# Designing an antibody Fv against a bacterial 2Fe-2S ferredoxin-type protein

The site on this bacterial 2Fe-2S ferredoxin-type domain-containing protein posed a mixed chemical problem. Formed mostly from loops, it placed aromatic and aliphatic side chains among acidic groups and exposed backbone. A binder had to cover the nonpolar surface while making up for the water displaced from polar groups.

Target sequence: MAAELEAFQVTFLLPSGEQPTIPIGREEHIWDAASAAGIKLPAMCHQGYCLTCSARLVDGGEVDQTDSLVYYPEDRDAGFVLPCTGKPRSDLRLRTHQAKQMREFRKGRKLIAPYSWSEE

Starting Fv, VH and VL: VH: EVQLVQSGAEVKKPGSSVKVSCKASGGDFRYSVISWVRQAPGQGLEWMGGILILAGKANYAQKFQGRVTITADESTSTAYMELSSLRSEDTAVYYCARIDIDTPFGLYESWGQGTLVTVSS VL: NFMLTQPHSVSESPGKTVTISCTRSSGSIGNYYVYWYQQRPGSAPTTVIYRDDKRASGVPDRFSGSIDSSSNSASLTISGLKTEDEADYYCQSQALRRSGQVFGGGTKLTVL

Structure prediction before any mutation:
């Protein structure tokens, strides 16, 4: 059986202002591919529940989040992505380091927002 | 401070199942991830899986997928781990441990006392 | 599929300093938080270090954690050793998804 060959161009909009772009395969997890390419992204649980890895789509795009333990349709509609469990389904531009924004978004809608307080 | 109290030791035959309970007190059980970690005699710690209580969703180590079921009952503040098709190598002390998800620390704040499960013919 | 390798045992005298290493087999250790647990005989583990270098509540400041990216390892350092520090020590780090959490093999610390 032939392996999945489709790859997408994924750009990370980092807090530094750098915007690296790497190819990520359809079946690769975004965070893993970024790490392998030397792009340092936040993460803690790697299971799609803690929101530490959160990013946000800039110009639309599609991400498969079915590996996430908790991911709501509201998150998708607002453009939030959990790179630790997300796989690309289109070219993406991701604003990284969005954990606070996603937690506030979830809390404002009374959705589960693990680790919703700032780090002490 | 959350305290975790587990059910008592069990002796089981190969091929049977065991269900260990983990009752939490002194905190808000809903804001928990409860993980199950086992330790065979003279061996190290091995993660089996965990459950995010608020979502009612569990994740399992690949090694145990298909044999382990982790559940919780919010009304009794109790998590459960059931391991089926027991073998002699499943003889171990089984621990539950809690991560408080209302703070950003990500550490196991509490561990249960452990439950010895002995699988023998 | 990541392993954390610890020395099987270490020993040292009261009042001295010991360092327990924890080497990650693949992936950069600096990309994953490291946790350290102490387990005395017959007891459940307790957390001593979380998120690489932060002490859990009630843990004496003679316990410290560190990361060395060049050796791809984490270390637990215990200074001013006391006989009560005699225990097994485990490091732990996150693995991918279904592997969940990976523990090191454990280090038995003997205080002589």
């Amino acid at each position: 059986m032939a392996a999945e060959l489709e790859a997408f161009q994924v750009t990370f909009l980092l807090p530094s202002g750098e915007q690296p772009t790497i190819p990520i395969g359809r079946e690769e997890h975004i965070w893993d591919a970024a790490s392998a390419a030397g792009i340092k992204l936040p993460a803690m649980c790697h299971q799609g529940y803690c929101l530490t890895c959160s990013a946000r789509l800039v110009d639309g795009g599609e991400v498969d989040q079915t590996d996430s333990l908790v991911y709501y349709p509201e998150d998708r509609d607002a453009g939030f992505v959990l790179p630790c469990t997300g796989k690309p389904r289109s070219d993406l531009r991701l604003r990284t380091h969005q954990a606070k924004q996603m937690r506030e978004f979830r809390k404002g809608r009374k959705l589960i927002a693990p680790y919703s307080w700032s780090e002490e | 401070e959350v305290q975790l109290v587990q059910s008592g030791a069990e002796v089981k035959k190969p091929g049977s199942s065991v269900k260990v309970s983990c009752k939490a007190s002194g905190g808000d059980f809903r804001y928990s991830v409860i993980s199950w970690v086992r330790q065979a005699p003279g061996q190290g710690l091995e993660w089996m899986g965990g459950i995010l209580i608020l979502a009612g969703k569990a994740n399992y180590a690949q090694k145990f997928q298909g044999r382990v079921t982790i559940t919780a009952d919010e009304s009794t503040s109790t998590a459960y781990m059931e391991l089926s098709s027991l073998r002699s190598e499943d003889t171990a002390v089984y621990y539950c441990a809690r991560i408080d998800i209302d703070t950003p620390f990500g550490l196991y704040e509490s561990w249960g006392q452990g439950t010895l499960v002995t699988v023998s013919s | 599929n990541f392993m954390l390798t610890q020395p099987h045992s270490v020993s040292e005298s009261p009042g001295k300093t010991v360092t327990i290493s924890c080497t990650r087999s693949s992936g950069s250790i600096g990309n994953y938080y490291v946790y350290w647990y102490q387990q005395r005989p017959g007891s459940a583990p307790t957390t001593v270090i979380y998120r690489d270098d932060k002490r859990a509540s009630g843990v004496p400041d003679r316990f410290s954690g560190s990361i060395d990216s060049s050796s791809n390892s984490a270390s637990l350092t215990i200074s001013g050793l006391k006989t009560e520090d005699e225990a097994d020590y485990y490091c732990q780090s996150q693995a991918l998804r279904r592997s969940g959490q990976v523990f090191g093999g454990g280090t038995k610390l003997t205080v002589l």

All structures and binding effects described here were computational predictions, with no experimental measurements behind them. Binder residues carry the prefix VH or VL, and residues without a prefix belong to the target. Numbering is sequential along each chain. Each candidate was compared with the baseline, meaning the best design up to that point.

1. The combination of VH P104H, VL Y35V and VL R97H was predicted to bind worse. In CDR-L3, VL R97 had formed a salt bridge with D32 and hydrogen bonds to H29 and the backbone of C84. The shorter, mostly neutral histidine lay against Q47, D67 and T85 without replacing those bonds. VH H104 also lost the proline's packing on S118 and E119, and VL V35 lost a faint contact with M44. Removing the arginine was a plausible cause, though not an isolated one, and the starting design remained the baseline.

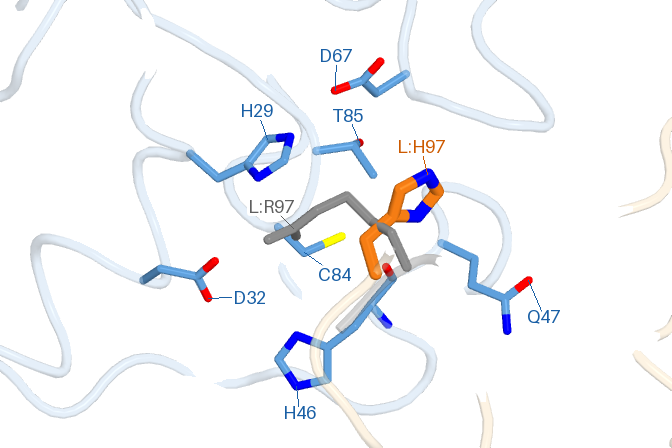
VL R97H is shown near target H29, D32, Q47, D67 and T85, with the old side chain gray, the new one orange and target residues blue. In every panel, a dashed line is a polar contact in that particular model; the discussion ignores those that don't recur across predictions.

2. VH L54P, VH K57F and VL Y32Q left predicted binding about the same. The glutamine gave up the tyrosine's packing on W31 and H46, VH P54 only grazed V70 and I112, and VH F57 rested on L69 as the lysine had. Elsewhere, VL N31 lost its contacts with W31 and S35. New contacts from VH R30 to I112 and from VH Y31 to A113 may have offset these losses. The changes were not kept.

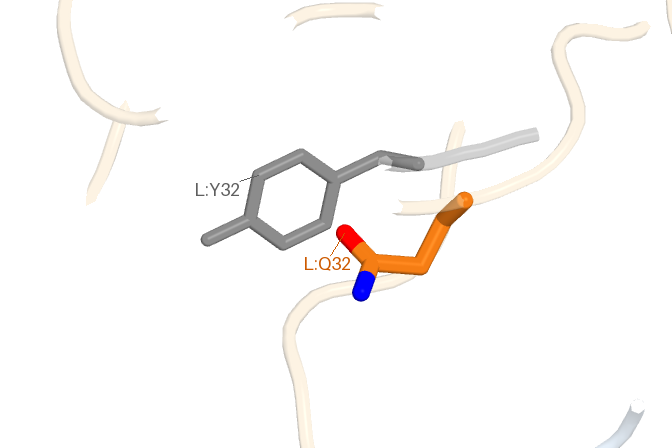
VL Y32Q is shown with the old binder laid onto the new pose and no target residue near enough to draw.

3. VH L52A, VH L54I and VH G106N gave a large predicted gain. In CDR-H3, the glycine had only brushed M44 and Y115, whereas VH N106 packed against M44 and C45 and hydrogen-bonded to Y49. In CDR-H2, VH A52 contacted L69 where the leucine had contacted Y49, and VH I54 reached V70 as well as I112. VH K57 also gained hydrogen bonds to the backbone of T66 and S68. The smaller alanine may have let CDR-H2 settle against this target loop while the asparagine supplied a polar partner for Y49. All three changes entered the baseline.

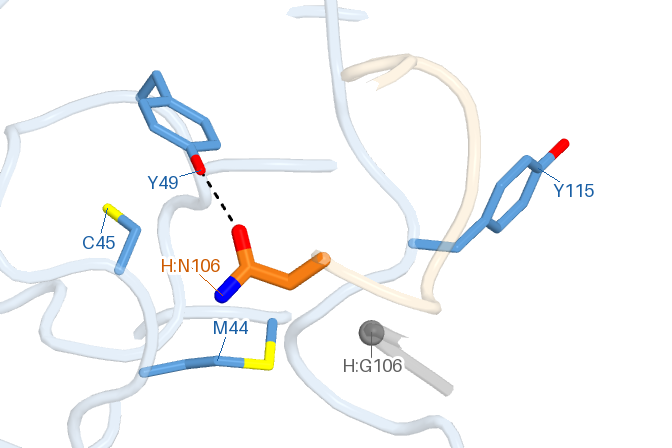
VH G106N is shown with target M44, C45, Y49 and Y115.

4. The candidate with VH A52S, VL Y32Q and VL Y33R was computed to be unfavorable. VL R33 traded the tyrosine's packing on M44 for contact with H46 and a salt bridge to D32, but VL Q32 lost hold of W31, H46 and D32. The more polar VH S52 only skimmed L69 and V70. The pose also shifted, and VH K57 came away from L69. The new salt bridge apparently could not pay for the lost packing, and the baseline stood.

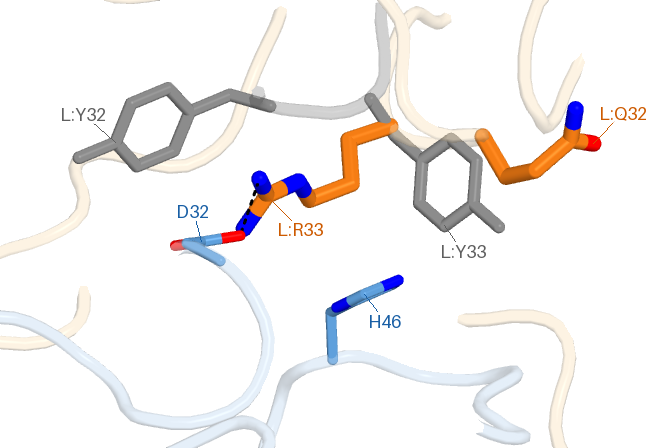
VL Y33R and VL Y32Q are shown with target D32 and H46, with the old binder laid onto the new pose.

5. With VL Y32K and VL L96I, the Fv was predicted to bind better. VL K32, in CDR-L1, preserved the packing on W31 and H46 and replaced the tyrosine's hydrogen bond to D32 with a salt bridge. Lysine probably suited this spot because its methylene chain can lie along rings while its amine meets a carboxylate. VL I96 touched D32 as lightly as the leucine had, and the backbone of VL R97 gained a hydrogen bond to that same aspartate. Both changes were carried forward.

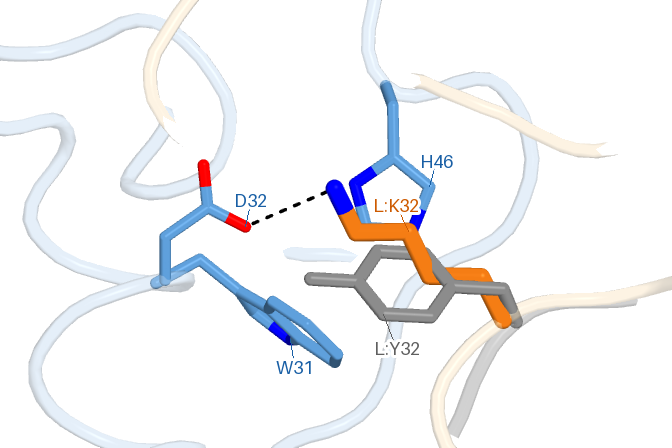
VL Y32K is shown with target W31, D32 and H46.

6. A predicted loss followed from VL K32F and VL Q94V. Phenylalanine still covered W31 and H46 but had no polar group to offer D32, so the salt bridge disappeared, as did the backbone hydrogen bond from VL R97. VL V94 kept the glutamine's contact with H46. The result suggested that covering the rings did not replace the charge pair, although packing was also lost between VH A55 and V70 and between VH I101 and P114. Neither change was kept.

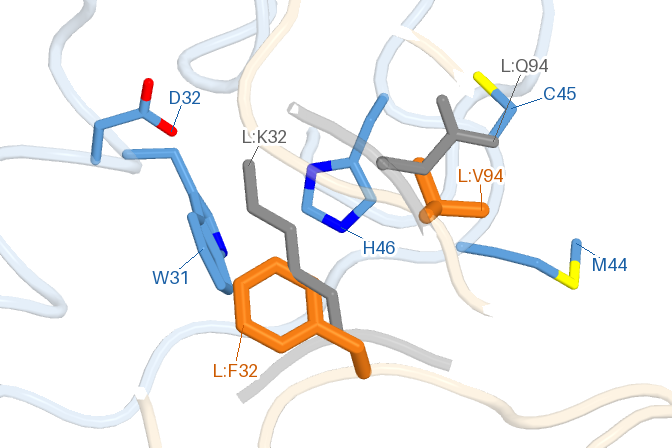
VL K32F and VL Q94V are shown with target W31, D32, M44, C45 and H46.

7. Together, VH I99T, VL R51Y and VL I96V were computed to be unfavorable. In CDR-L2, VL Y51 stayed on M44 but could not reproduce the arginine's salt bridge with E119. VH T99 and VL V96 made firmer contact with Y49 and D32, respectively, yet VH N106 lost its packing on M44 and C45 and its hydrogen bond to Y49. Either the missing charge or the disturbance to CDR-H3 could have outweighed the added packing. The baseline was retained.

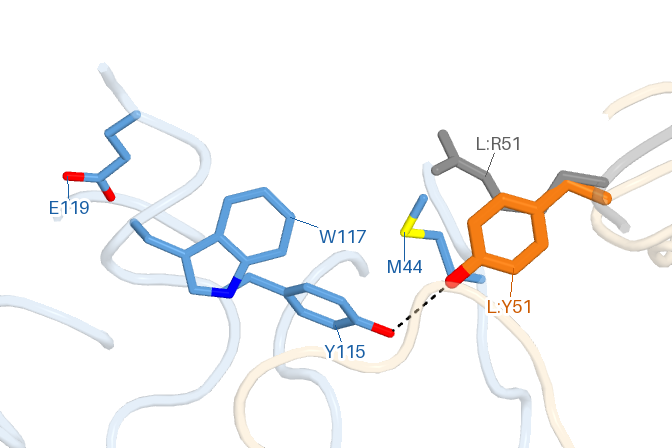
VL R51Y is shown with target M44, Y115, W117 and E119.

8. VH A52L, VH A58E and VH L107S produced a large predicted loss. The restored leucine contacted both Y49 and L69, but the pose shifted. VH I54 and VH A55 left V70, and VH K57 lost its bond to the T66 backbone. VH E58 had no stable target contact, nor did either residue at VH position 107. Bulk at VH position 52 may have pushed CDR-H2 out of place, consistent with candidate 3, though indirect effects of the other changes remained possible. The candidate was set aside.

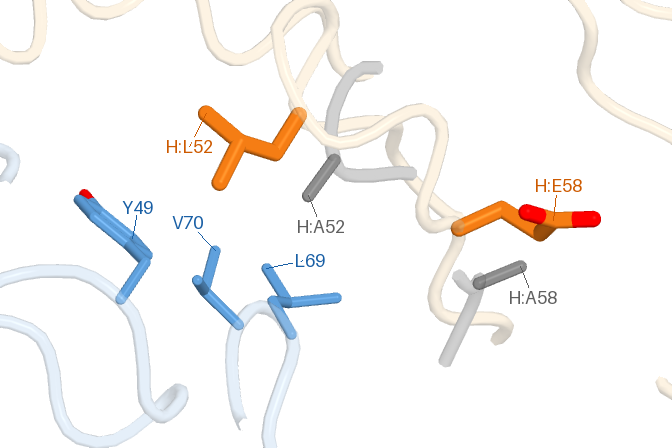
VH A52L and VH A58E are shown with target Y49, L69 and V70.

9. The Fv carrying VH A58E and VL K32Y was predicted to bind worse. Tyrosine maintained the packing on W31 and H46, but the salt bridge to D32 reverted to a hydrogen bond, and the VL R97 backbone lost its bond to D32. VH E58, like the alanine, only grazed L69. This mirrored candidate 5 and supported a preference for lysine at VL position 32, although the added glutamate might have carried its own cost. The baseline did not change.

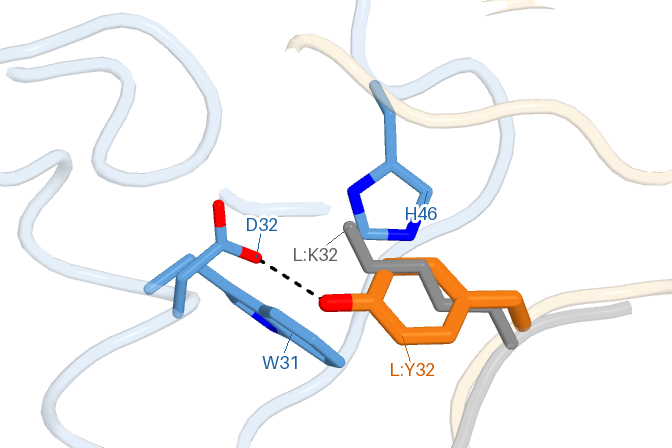
VL K32Y is shown with target W31, D32 and H46.

10. VL N31L, VL Q94S and VL R97L led to a predicted loss. VL L31 could not make the asparagine's hydrogen bond to S35, and the short VL S94 no longer packed against H46. VL L97 rested on H29, but the backbone hydrogen bond to D32 was gone. Weaker polar anchoring on the target helix offered a likely explanation, and none of the changes was adopted.

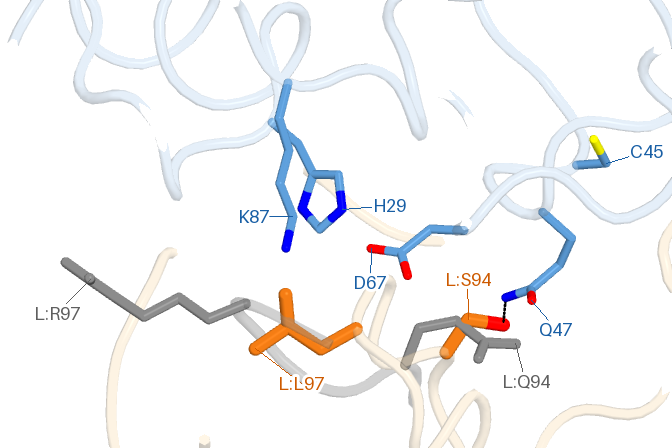
VL R97L and VL Q94S are shown with target H29, C45, Q47, D67 and K87, with the old binder laid onto the new pose.

11. With VH K57D, VH D102K and VL R97E, the candidate was predicted to bind far worse. VH K57 had lain across L69 and bonded to the backbone of T66 and S68. Aspartate, which is short and cannot donate to backbone carbonyls, made no lasting contact. VL E97 lost the backbone bond to D32 and sat loosely near H29 and D67, where like charges may have repelled. VH position 102 remained marginal beside Y115. The pose shifted, and new CDR-H3 contacts apparently did not compensate. All three charge reversals were discarded.

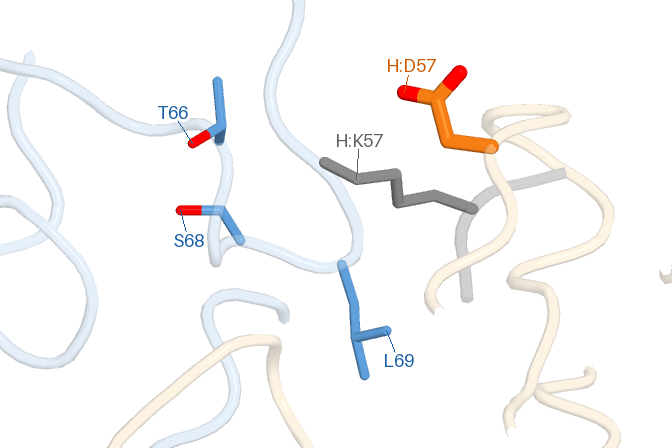
VH K57D is shown with target T66, S68 and L69.

12. The set of VH A55V, VH P104G and VL S99P was computed to be favorable. The larger VH V55 extended its nonpolar contact from V70 to Y72, and VL P99 settled against D67, which the serine had only brushed. VH G104 gave up the proline's packing on Y115 and W117, perhaps in return for freedom of CDR-H3 to adjust. New hydrogen bonds joined VH N106 to Q47 and VH N59 to the D67 backbone, while VH I54 left I112 and VH K57 lost its bond to S68. No single change could be credited, and all three joined the baseline.

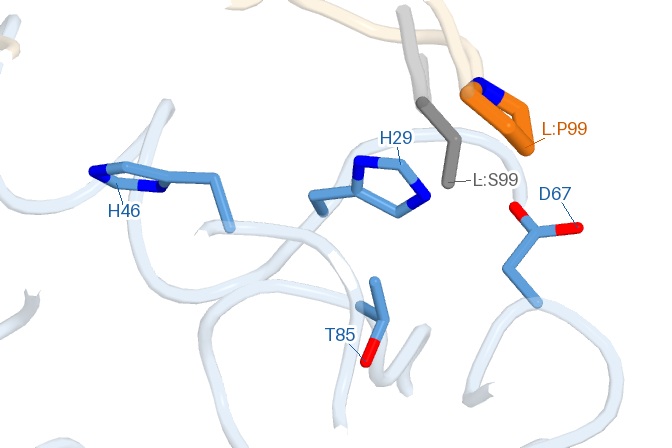
VL S99P is shown with target H29, H46, D67 and T85.

13. A large predicted loss came with VH I101N, VH F105M and VL Q94V. VH I101 had spanned Y49 and I112, whereas the polar asparagine kept only Y49. VH F105 had packed against M44 and Y115 and bonded to Y115 through its backbone, but the methionine turned to C45 and Y49. There it may have displaced VH N106, which lost its contacts with those residues. VL V94 still touched H46, so disruption of CDR-H3 seemed the likelier cause. The baseline was kept.

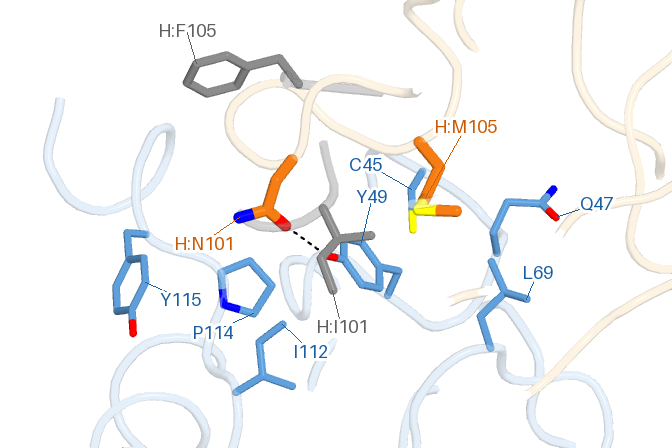
VH I101N and VH F105M are shown with target residues including C45, Y49, I112 and Y115.

14. VH I54M, VL P99H and VL Q101Y were jointly computed to be unfavorable. The flexible methionine lost the branched isoleucine's packing on V70 and only skimmed Y72 and I112. VL H99 lost the contact with D67, while VL Y101 stayed as peripheral to Q47 as the glutamine had been. VL R98 gained a salt bridge to D67 but also approached the positive K87, and VH N106 lost its bond to Q47. Poorer packing probably contributed, and the changes were dropped.

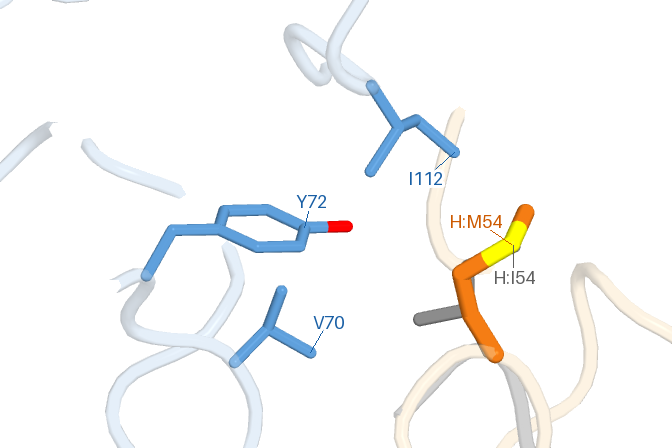
VH I54M is shown with target V70, Y72 and I112.

Candidate 12 was the best design overall and was predicted to bind far better than the start, with a confidently modelled interface. It carried VH L52A, VH L54I, VH A55V, VH P104G and VH G106N, along with VL Y32K, VL L96I and VL S99P.

Final Fv: VH: EVQLVQSGAEVKKPGSSVKVSCKASGGDFRYSVISWVRQAPGQGLEWMGGIAIIVGKANYAQKFQGRVTITADESTSTAYMELSSLRSEDTAVYYCARIDIDTGFNLYESWGQGTLVTVSS VL: NFMLTQPHSVSESPGKTVTISCTRSSGSIGNKYVYWYQQRPGSAPTTVIYRDDKRASGVPDRFSGSIDSSSNSASLTISGLKTEDEADYYCQSQAIRRPGQVFGGGTKLTVL

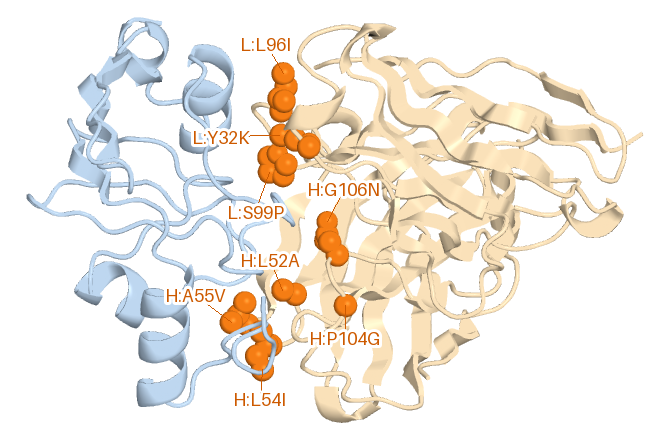
The final complex is shown with the target pale blue, the binder pale orange and the side chains that differ from the start as orange spheres.

Because changes always came in groups, the preference at each position remained an inference. Against the target loop from T66 to Y72, the predictions favored a small VH A52, branched nonpolar VH I54 and VH V55, and a long side chain such as VH K57 over L69. In CDR-H3, they favored hydrophobic VH I101 between Y49 and I112, aromatic VH F105 on M44 and Y115, and the amide of VH N106 beside Q47 and Y49. On the light chain, they favored VL K32 for covering W31 and H46 while pairing with D32, a compact VL P99 against D67, and retention of VL N31, VL R51, VL Q94 and VL R97. They argued against bulk at VH position 52, acids at VH position 57 or VL position 97, a polar residue at VH position 101, and new salt bridges gained at the expense of existing packing.